# Design review: an antibody Fv against a Pedobacter ferredoxin subunit

The starting design is an antibody Fv that uses all three heavy-chain CDRs and CDR-L1 to cover a loop-rich face of its target, the ferredoxin subunit of a nitrite reductase or ring-hydroxylating dioxygenase from Pedobacter.

Target: MIRVAWVILLVSILSSCGKTTNVVPNVAVNLNLPLTDPRLINLSSSGRAVLLNGYGVSGLVLYRTILNGYVAYDRCSTVNPEKRCAVVLDEGAFTVSDPCSGAKFLLEDGSPAKAPATLSLKEYSVRVAGNTIQVTN

Starting design: VH: QVQLVQSGAEVKKPGSSVKVSCKASGYNFATDLTHWVRQAPGQGLEWMGIILAKFDVKYYNQRFKGRVTITADESTSTAYMELSSLRSEDTAVYYCARQIYQKGYIDYWGQGTLVTVSS VL: DIVMTQTPLSLSVTPGQPASISCRSSQSLVDNFGNNYLHWYLQKPGQSPQLLIYKASNRFSGVPDRFSGSGSGTDFTLKISRVEAEDVGVYYCMQNPPKNPTFGQGTKLEIK

In silico complex, binder last:
Amino acid sequence: MIRVAWVILLVSILSSCGKTTNVVPNVAVNLNLPLTDPRLINLSSSGRAVLLNGYGVSGLVLYRTILNGYVAYDRCSTVNPEKRCAVVLDEGAFTVSDPCSGAKFLLEDGSPAKAPATLSLKEYSVRVAGNTIQVTN
Amino acid sequence: QVQLVQSGAEVKKPGSSVKVSCKASGYNFATDLTHWVRQAPGQGLEWMGIILAKFDVKYYNQRFKGRVTITADESTSTAYMELSSLRSEDTAVYYCARQIYQKGYIDYWGQGTLVTVSS
Amino acid sequence: DIVMTQTPLSLSVTPGQPASISCRSSQSLVDNFGNNYLHWYLQKPGQSPQLLIYKASNRFSGVPDRFSGSGSGTDFTLKISRVEAEDVGVYYCMQNPPKNPTFGQGTKLEIK
Repeated sequence: MIRVAWVILLVSILSSCGKTTNVVPNVAVNLNLPLTDPRLINLSSSGRAVLLNGYGVSGLVLYRTILNGYVAYDRCSTVNPEKRCAVVLDEGAFTVSDPCSGAKFLLEDGSPAKAPATLSLKEYSVRVAGNTIQVTN
Repeated sequence: QVQLVQSGAEVKKPGSSVKVSCKASGYNFATDLTHWVRQAPGQGLEWMGIILAKFDVKYYNQRFKGRVTITADESTSTAYMELSSLRSEDTAVYYCARQIYQKGYIDYWGQGTLVTVSS
Repeated sequence: DIVMTQTPLSLSVTPGQPASISCRSSQSLVDNFGNNYLHWYLQKPGQSPQLLIYKASNRFSGVPDRFSGSGSGTDFTLKISRVEAEDVGVYYCMQNPPKNPTFGQGTKLEIK
């Protein structure tokens, strides 16, 4: 009775917050940078992306879409997210790769582009106003 | 040599659909972008939508919401635009056009396809 | 949608004389990196449009240096320093992105 109740409670807690071992956890993200930051130069062109360390679970990828919008994702792969493996930019455009599993993700919407990926990258809100970029969850 | 070769002229009745093809050569069709633009007789140019063929990423002009379908076939390097529920106002020359993905502008155009909608 | 307004709508030019076409947008076309997303096209009689100038001021490959573009934000100009017979056609400005691409109404250039 008590041991079964603990297992049910533990499973309920993990499910209710989206904190399962098979998902990228929620962490606070509040990036605010000037667009003159040299790390952001590739965002001046559509189809290009930049990587930023020190934010979110495993860092950020920021991407300029083909209609020149902006999107941001956590670099933490959704394949075995407990490993915190950070995606890297592929040669060319449009995708990133998880170097641990070989999975790929499409930057236009974060969706899986190559097995074993089955879940999209964790997406953050982006606001670009004046000469600043803000990324929040 | 960059080429975009479109299907021939069509005459359609109101309420029907038309599907225009655009065969690309001389560039990487899969990862470059294909736009669709139309021009009614004596009028200016109107953008209809865009496709990134490799990943089937597409965006449409909201003025055509629900009537335009853009598709691509990588194996034949061919893009398609289908316009449904045709009206006389849809009489136009329909163009496909290329954008190198990182350049942000249209550089080469197909020859155009005249679609005439009349009863 | 961003409205693109061209002036004049029609232009008659003596060969060898300059021509100037204006394009005004209803919203700023400069992005946060300083790129002006305004492009100029020429549609010669019976032909498809062809790119002349991209991002306000850059001549496309093969475009003669008598064509130049200028402007920023909402006001843009295409200039032809010496008009030639092959320059006849309709000139369009186009904005592209961040919203749906839209075109100006066109400026018809004729030789007088």

Numbering is sequential along each chain. CDR-H2 lies across the target's hydrophobic Ile66, Leu67, Phe94 and Leu106, while heavy-chain Tyr101 reaches target Gly47, Ala93 and Phe94. Light-chain Phe33 nestles among target Leu35, Leu43, Ser44 and Tyr70, and light-chain Asp31 forms a salt bridge with target Arg64.

All structures here are computed, so every effect on binding is predicted rather than measured. Each step mutates the reference, the best design so far.

## 1. Heavy-chain position 57

Arginine in place of heavy-chain Val57 scores below the starting design and is dropped. Arginine trades contact with target Glu108 for contact with Leu106, a salt bridge to Asp109 and a hydrogen bond to Ser111. These apparent gains leave the decline unexplained.

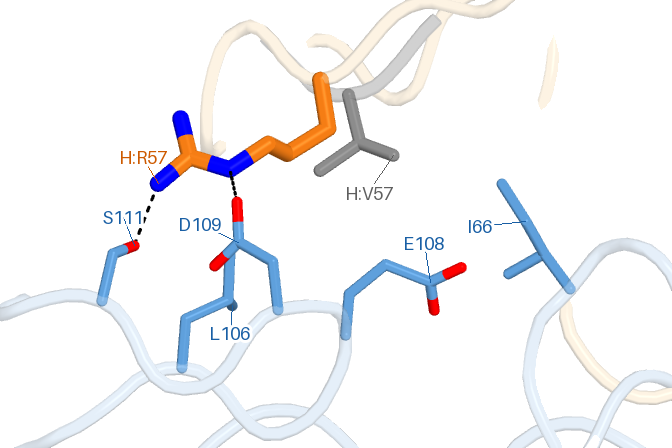
Arginine (orange) in place of heavy-chain Val57 (gray), with target residues in blue, including Leu106, Glu108, Asp109 and Ser111. Throughout, dashed lines are the polar contacts of just the one model drawn; some don't hold up in repeat predictions, and the text doesn't count them.

## 2. Heavy-chain position 31

Isoleucine in place of heavy-chain Thr31 is predicted to be harmless, without benefit. Both touch target Phe94, so extra hydrophobic bulk seems to add little. Elsewhere, light-chain Asn35 loses its hydrogen bond to target Ser44. Threonine stays.

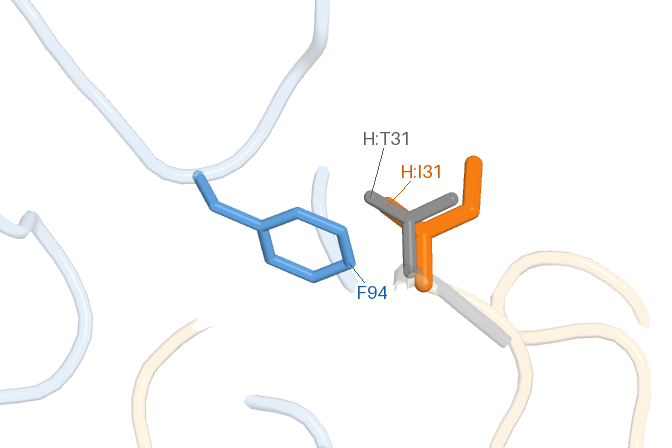
Isoleucine in place of heavy-chain Thr31, beside target Phe94.

## 3. Heavy-chain position 101

Arginine in place of heavy-chain Tyr101 is expected to enhance affinity and enters the reference. It preserves contact with target Ser46, Gly47 and Phe94 while adding hydrogen bonds to Tyr63 and the backbone of Gly92 and Ala93. Its guanidinium group probably suits these carbonyls because it offers several donors where tyrosine has one. Heavy-chain Gln102 also gains a hydrogen bond to the backbone of target Gly47.

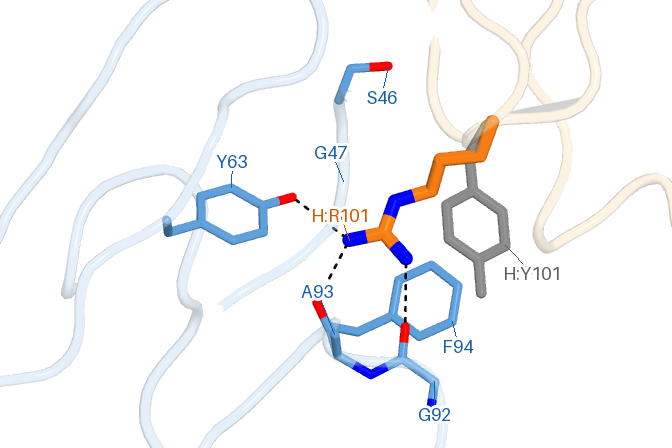
Arginine in place of heavy-chain Tyr101, with target Tyr63, Gly92, Ala93 and Phe94.

## 4. Heavy-chain positions 33 and 57

With aspartate in place of heavy-chain Leu33 and tyrosine in place of heavy-chain Val57, the modelled interface deteriorates sharply. Aspartate scarcely reaches target Ile66, which leucine covers. Tyrosine retains valine's partners, but heavy-chain Tyr59 loses target Ile66 and its hydrogen bond to Glu108. Charge beside a hydrophobic patch, crowding, or both could be responsible. Neither mutation is kept.

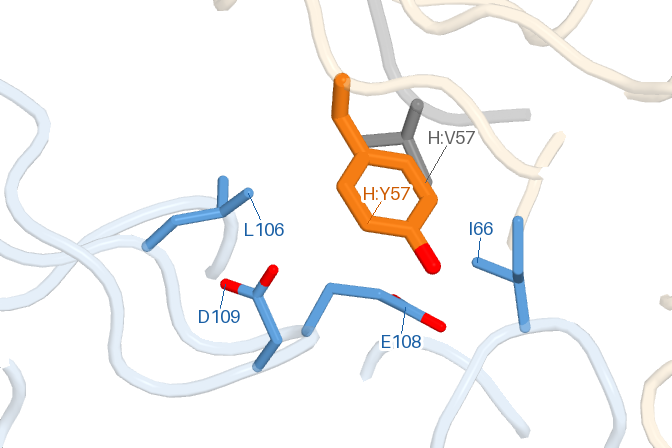
Tyrosine in place of heavy-chain Val57, with target Ile66, Leu106 and Glu108.

## 5. Light-chain position 32

Glycine in place of light-chain Asn32 scores above the reference and is carried forward. Asparagine touches target Leu35 and Val128 and hydrogen-bonds to the Gly130 backbone, whereas glycine only grazes this area. The contacts do not explain the gain, though glycine may relieve strain in the loop.

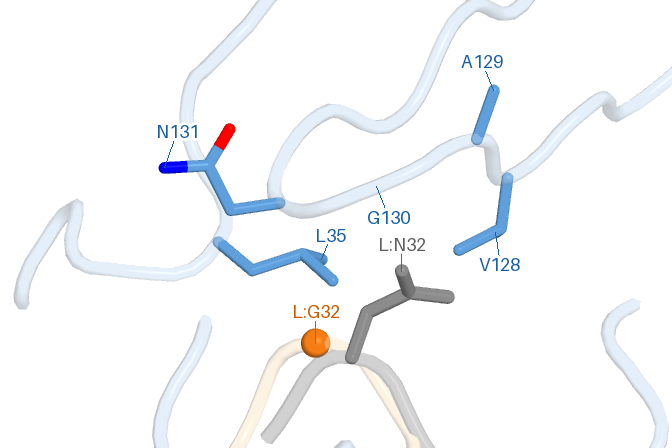
Glycine in place of light-chain Asn32, near target Leu35, Val128 and Gly130.

## 6. Heavy-chain position 101 and light-chain position 98

Tyrosine in place of heavy-chain Arg101, with lysine in place of light-chain Pro98, scores about level with the reference, which stands. Arginine's hydrogen bonds disappear, and lysine exchanges proline's contacts with target Asn68 and Gly69 for a faint touch on Leu67. Given step 3, lysine may offset the loss of arginine, but it is not tested alone.

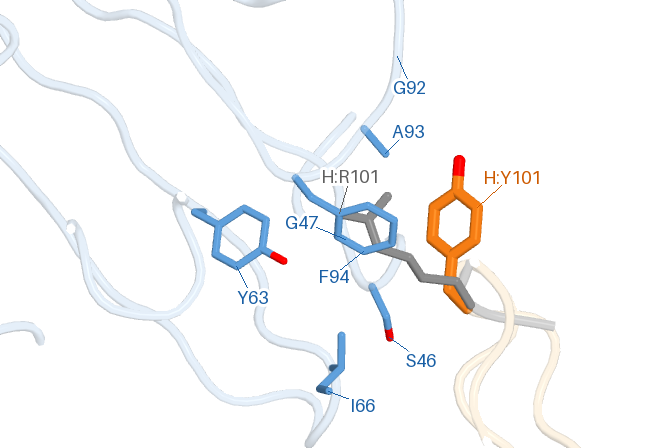
Tyrosine in place of heavy-chain Arg101, with target Gly47, Tyr63, Ala93 and Phe94.

## 7. Heavy-chain position 102

Threonine in place of heavy-chain Gln102 leaves predicted affinity about the same. The shorter side chain gives up the hydrogen bond to target Gly47 and close contact with Arg48, suggesting that neither contributes much. Glutamine remains.

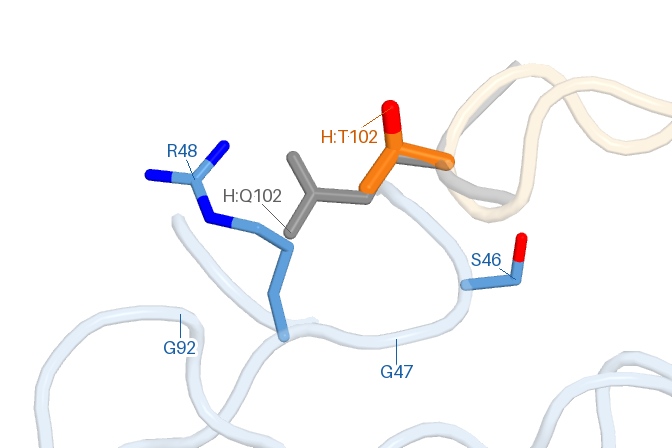
Threonine in place of heavy-chain Gln102, near target Ser46, Gly47 and Arg48.

## 8. Heavy-chain positions 50 and 59

The design with valine in place of heavy-chain Ile50 and arginine in place of heavy-chain Tyr59 is expected to be a weaker binder and is set aside. Both positions still meet target Leu67. Arginine turns the hydrogen bond with target Glu108 into a salt bridge but loses Ile66. Charge pairing may be a poor substitute for aromatic packing, although the smaller valine could also contribute.

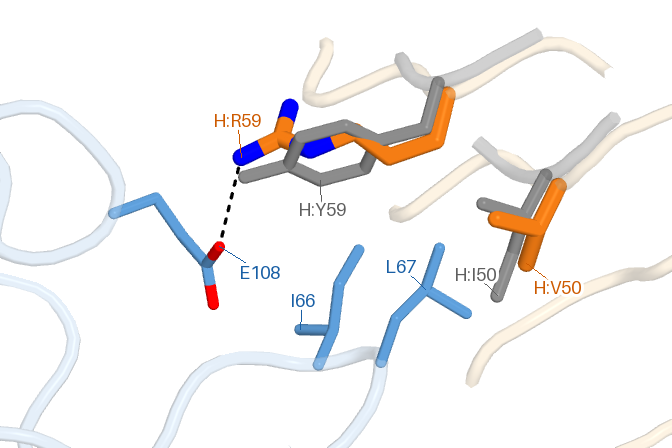
Valine in place of heavy-chain Ile50 and arginine in place of heavy-chain Tyr59, with target Ile66, Leu67 and Glu108.

## 9. Heavy-chain position 102 and light-chain position 96

Glycine in place of heavy-chain Gln102, plus threonine in place of light-chain Asn96, is predicted to be harmless. Hydrogen bonds to target Gly47 and Asn68 are lost, as is the one from heavy-chain Arg101 to target Ser46, so these appear dispensable. With no gain, the reference stands.

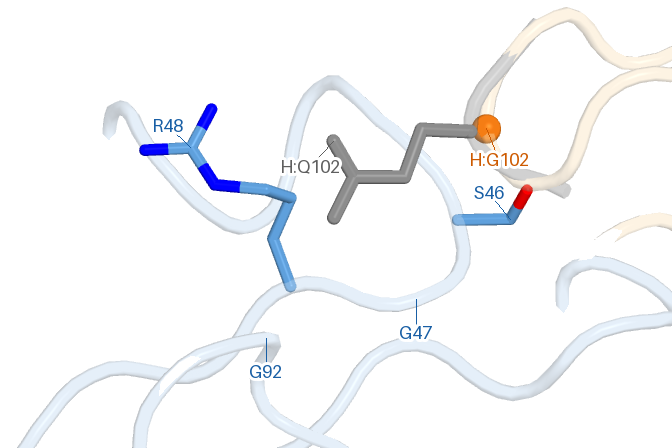
Glycine in place of heavy-chain Gln102, near target Ser46, Gly47 and Arg48.

## 10. Heavy-chain position 104 and light-chain position 96

Serine in place of heavy-chain Gly104 and glutamine in place of light-chain Asn96 together score on a par with the reference. Serine gains a hydrogen bond to target Asn68 as the light chain loses one, possibly an even trade. Neither is adopted.

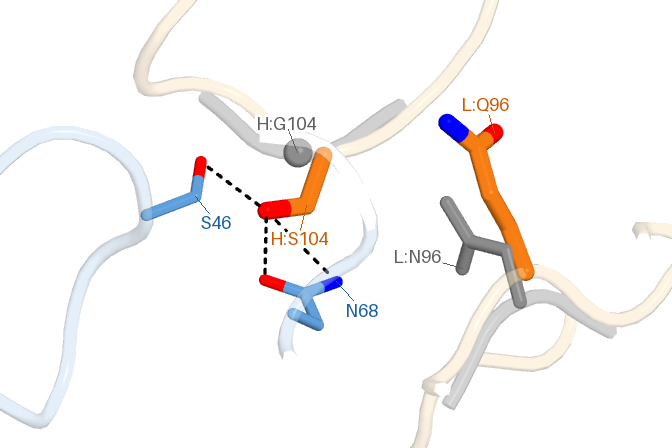
Serine in place of heavy-chain Gly104 and glutamine in place of light-chain Asn96, with target Ser46 and Asn68.

## 11. Heavy-chain position 57

With isoleucine in place of heavy-chain Val57, expected affinity hardly changes. Isoleucine keeps target Glu108 and reaches Ile66, which heavy-chain Ile50 and Leu52 now also touch. The added packing brings no clear benefit, so valine stays.

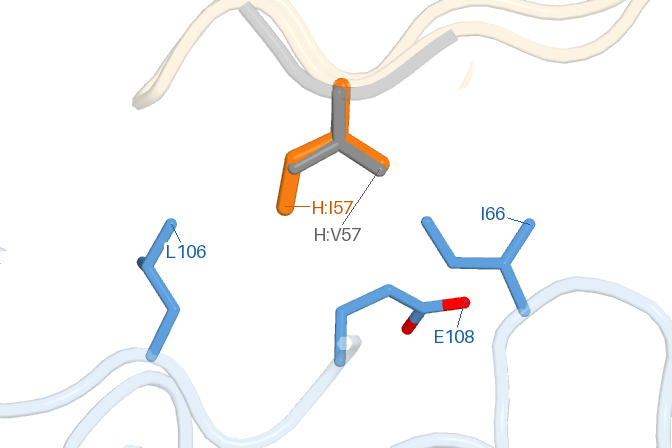
Isoleucine in place of heavy-chain Val57, with target Ile66, Leu106 and Glu108.

## 12. Heavy-chain position 99 and light-chain position 98

Glutamate in place of heavy-chain Gln99, with lysine in place of light-chain Pro98, is predicted to be helpful, and both enter the reference. Glutamate, like glutamine, only brushes the target, and lysine gives up proline's close fit against target Asn68 and Gly69. Meanwhile, heavy-chain Ile50, Leu52 and Val57 close around target Ile66. Similar packing brings no gain in step 11, so the cause is uncertain, and neither mutation can be credited alone.

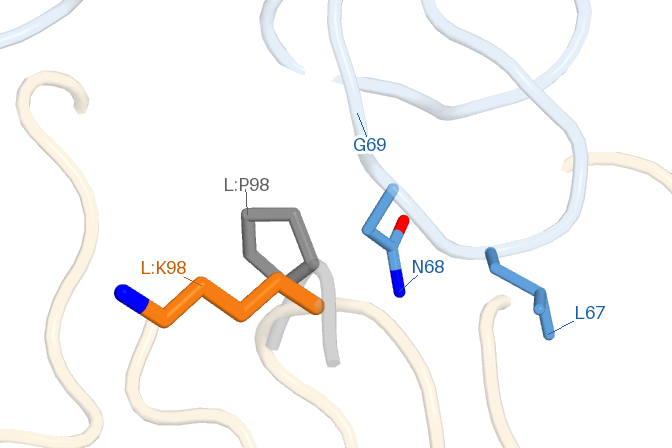
Lysine in place of light-chain Pro98, near target Leu67, Asn68 and Gly69.

## 13. Heavy-chain position 102 and light-chain position 33

Serine in place of heavy-chain Gln102, with aspartate in place of light-chain Phe33, is expected to reduce affinity greatly. Serine swaps glutamine's contacts for a backbone hydrogen bond to target Ser45. Aspartate forms a salt bridge with target Arg64 but abandons Leu35, Leu43, Ser44 and Tyr70. Since heavy-chain position 102 tolerates other small residues, losing the ring is the likelier cause. Both are discarded.

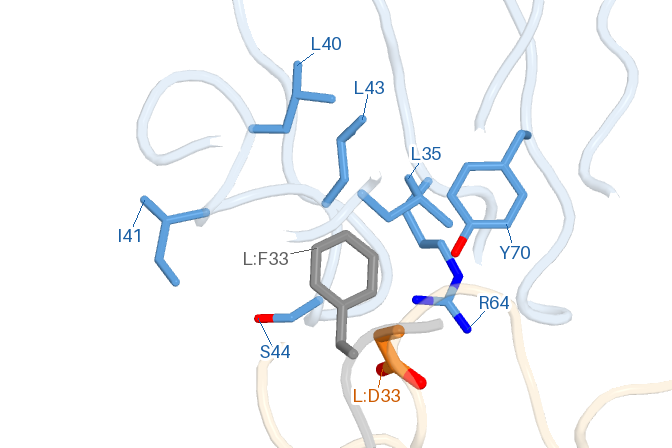
Aspartate in place of light-chain Phe33, with target Leu35, Leu43, Arg64 and Tyr70.

## 14. Light-chain position 33

Methionine in place of light-chain Phe33 scores below the reference, so phenylalanine stays. Methionine holds target Leu35, Leu43 and Ser44 but misses Tyr70, and new hydrogen bonds from light-chain Tyr37 to target Ser44 and Arg64 do not compensate. The site seems to prefer an aromatic ring to a flexible hydrophobic chain.

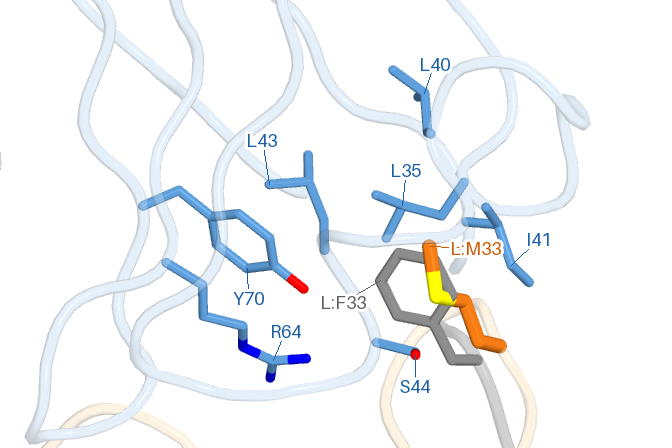
Methionine in place of light-chain Phe33, with target Leu35, Leu43, Ser44 and Tyr70.

## 15. Heavy-chain position 52 and light-chain position 37

Arginine in place of heavy-chain Leu52, with serine in place of light-chain Tyr37, is predicted to be harmful, and neither is kept. Arginine still meets target Ile66 and Phe94 but brings charge to a nonpolar surface, while serine loses target Asn68. Heavy-chain Arg101 also loses hydrogen bonds to target Tyr63 and Gly92. Either mutation could account for the decline.

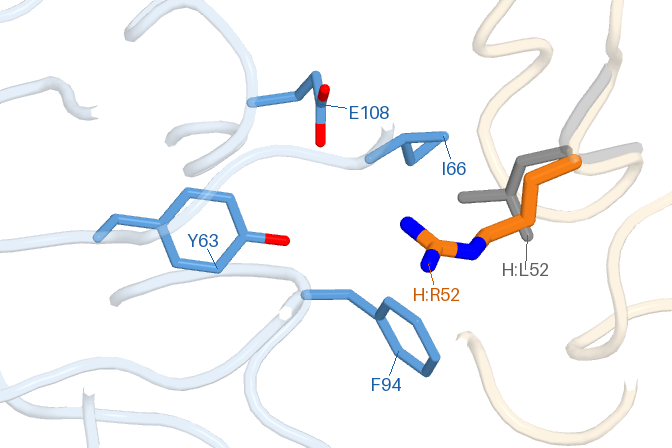
Arginine in place of heavy-chain Leu52, with target Tyr63, Ile66 and Phe94.

## The final design and what the target favors

The best design comes from step 12 and is expected to be a much stronger binder than the start. It carries heavy-chain Glu99 and Arg101 with light-chain Gly32 and Lys98.

Final design: VH: QVQLVQSGAEVKKPGSSVKVSCKASGYNFATDLTHWVRQAPGQGLEWMGIILAKFDVKYYNQRFKGRVTITADESTSTAYMELSSLRSEDTAVYYCAREIRQKGYIDYWGQGTLVTVSS VL: DIVMTQTPLSLSVTPGQPASISCRSSQSLVDGFGNNYLHWYLQKPGQSPQLLIYKASNRFSGVPDRFSGSGSGTDFTLKISRVEAEDVGVYYCMQNPKKNPTFGQGTKLEIK

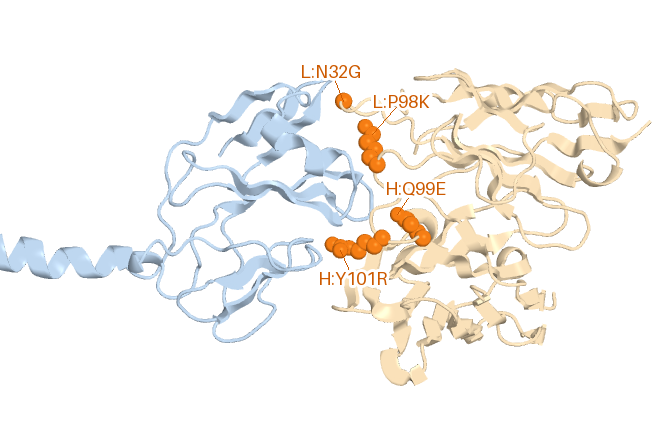
The final complex, with the target pale blue, the binder pale orange and side chains that differ from the start as orange spheres.

The predictions favor three anchors. The first is an aromatic ring at light-chain position 33, against target Leu35, Leu43 and Tyr70. The second is arginine at heavy-chain position 101, bonding to target Tyr63 and nearby backbone carbonyls. The third is a hydrophobic cover over target Ile66, Leu67 and Phe94, built from heavy-chain Leu33, Ile50, Leu52, Phe55, Val57 and Tyr59.

They also favor glycine at light-chain position 32, and heavy-chain Glu99 together with light-chain Lys98, despite little direct contact. Heavy-chain positions 31, 102 and 104 and light-chain position 96 appear tolerant. The main thing to avoid is charge in place of the hydrophobic residues of the first and third anchors: every design with such a mutation scores below its reference, even when it gains a salt bridge.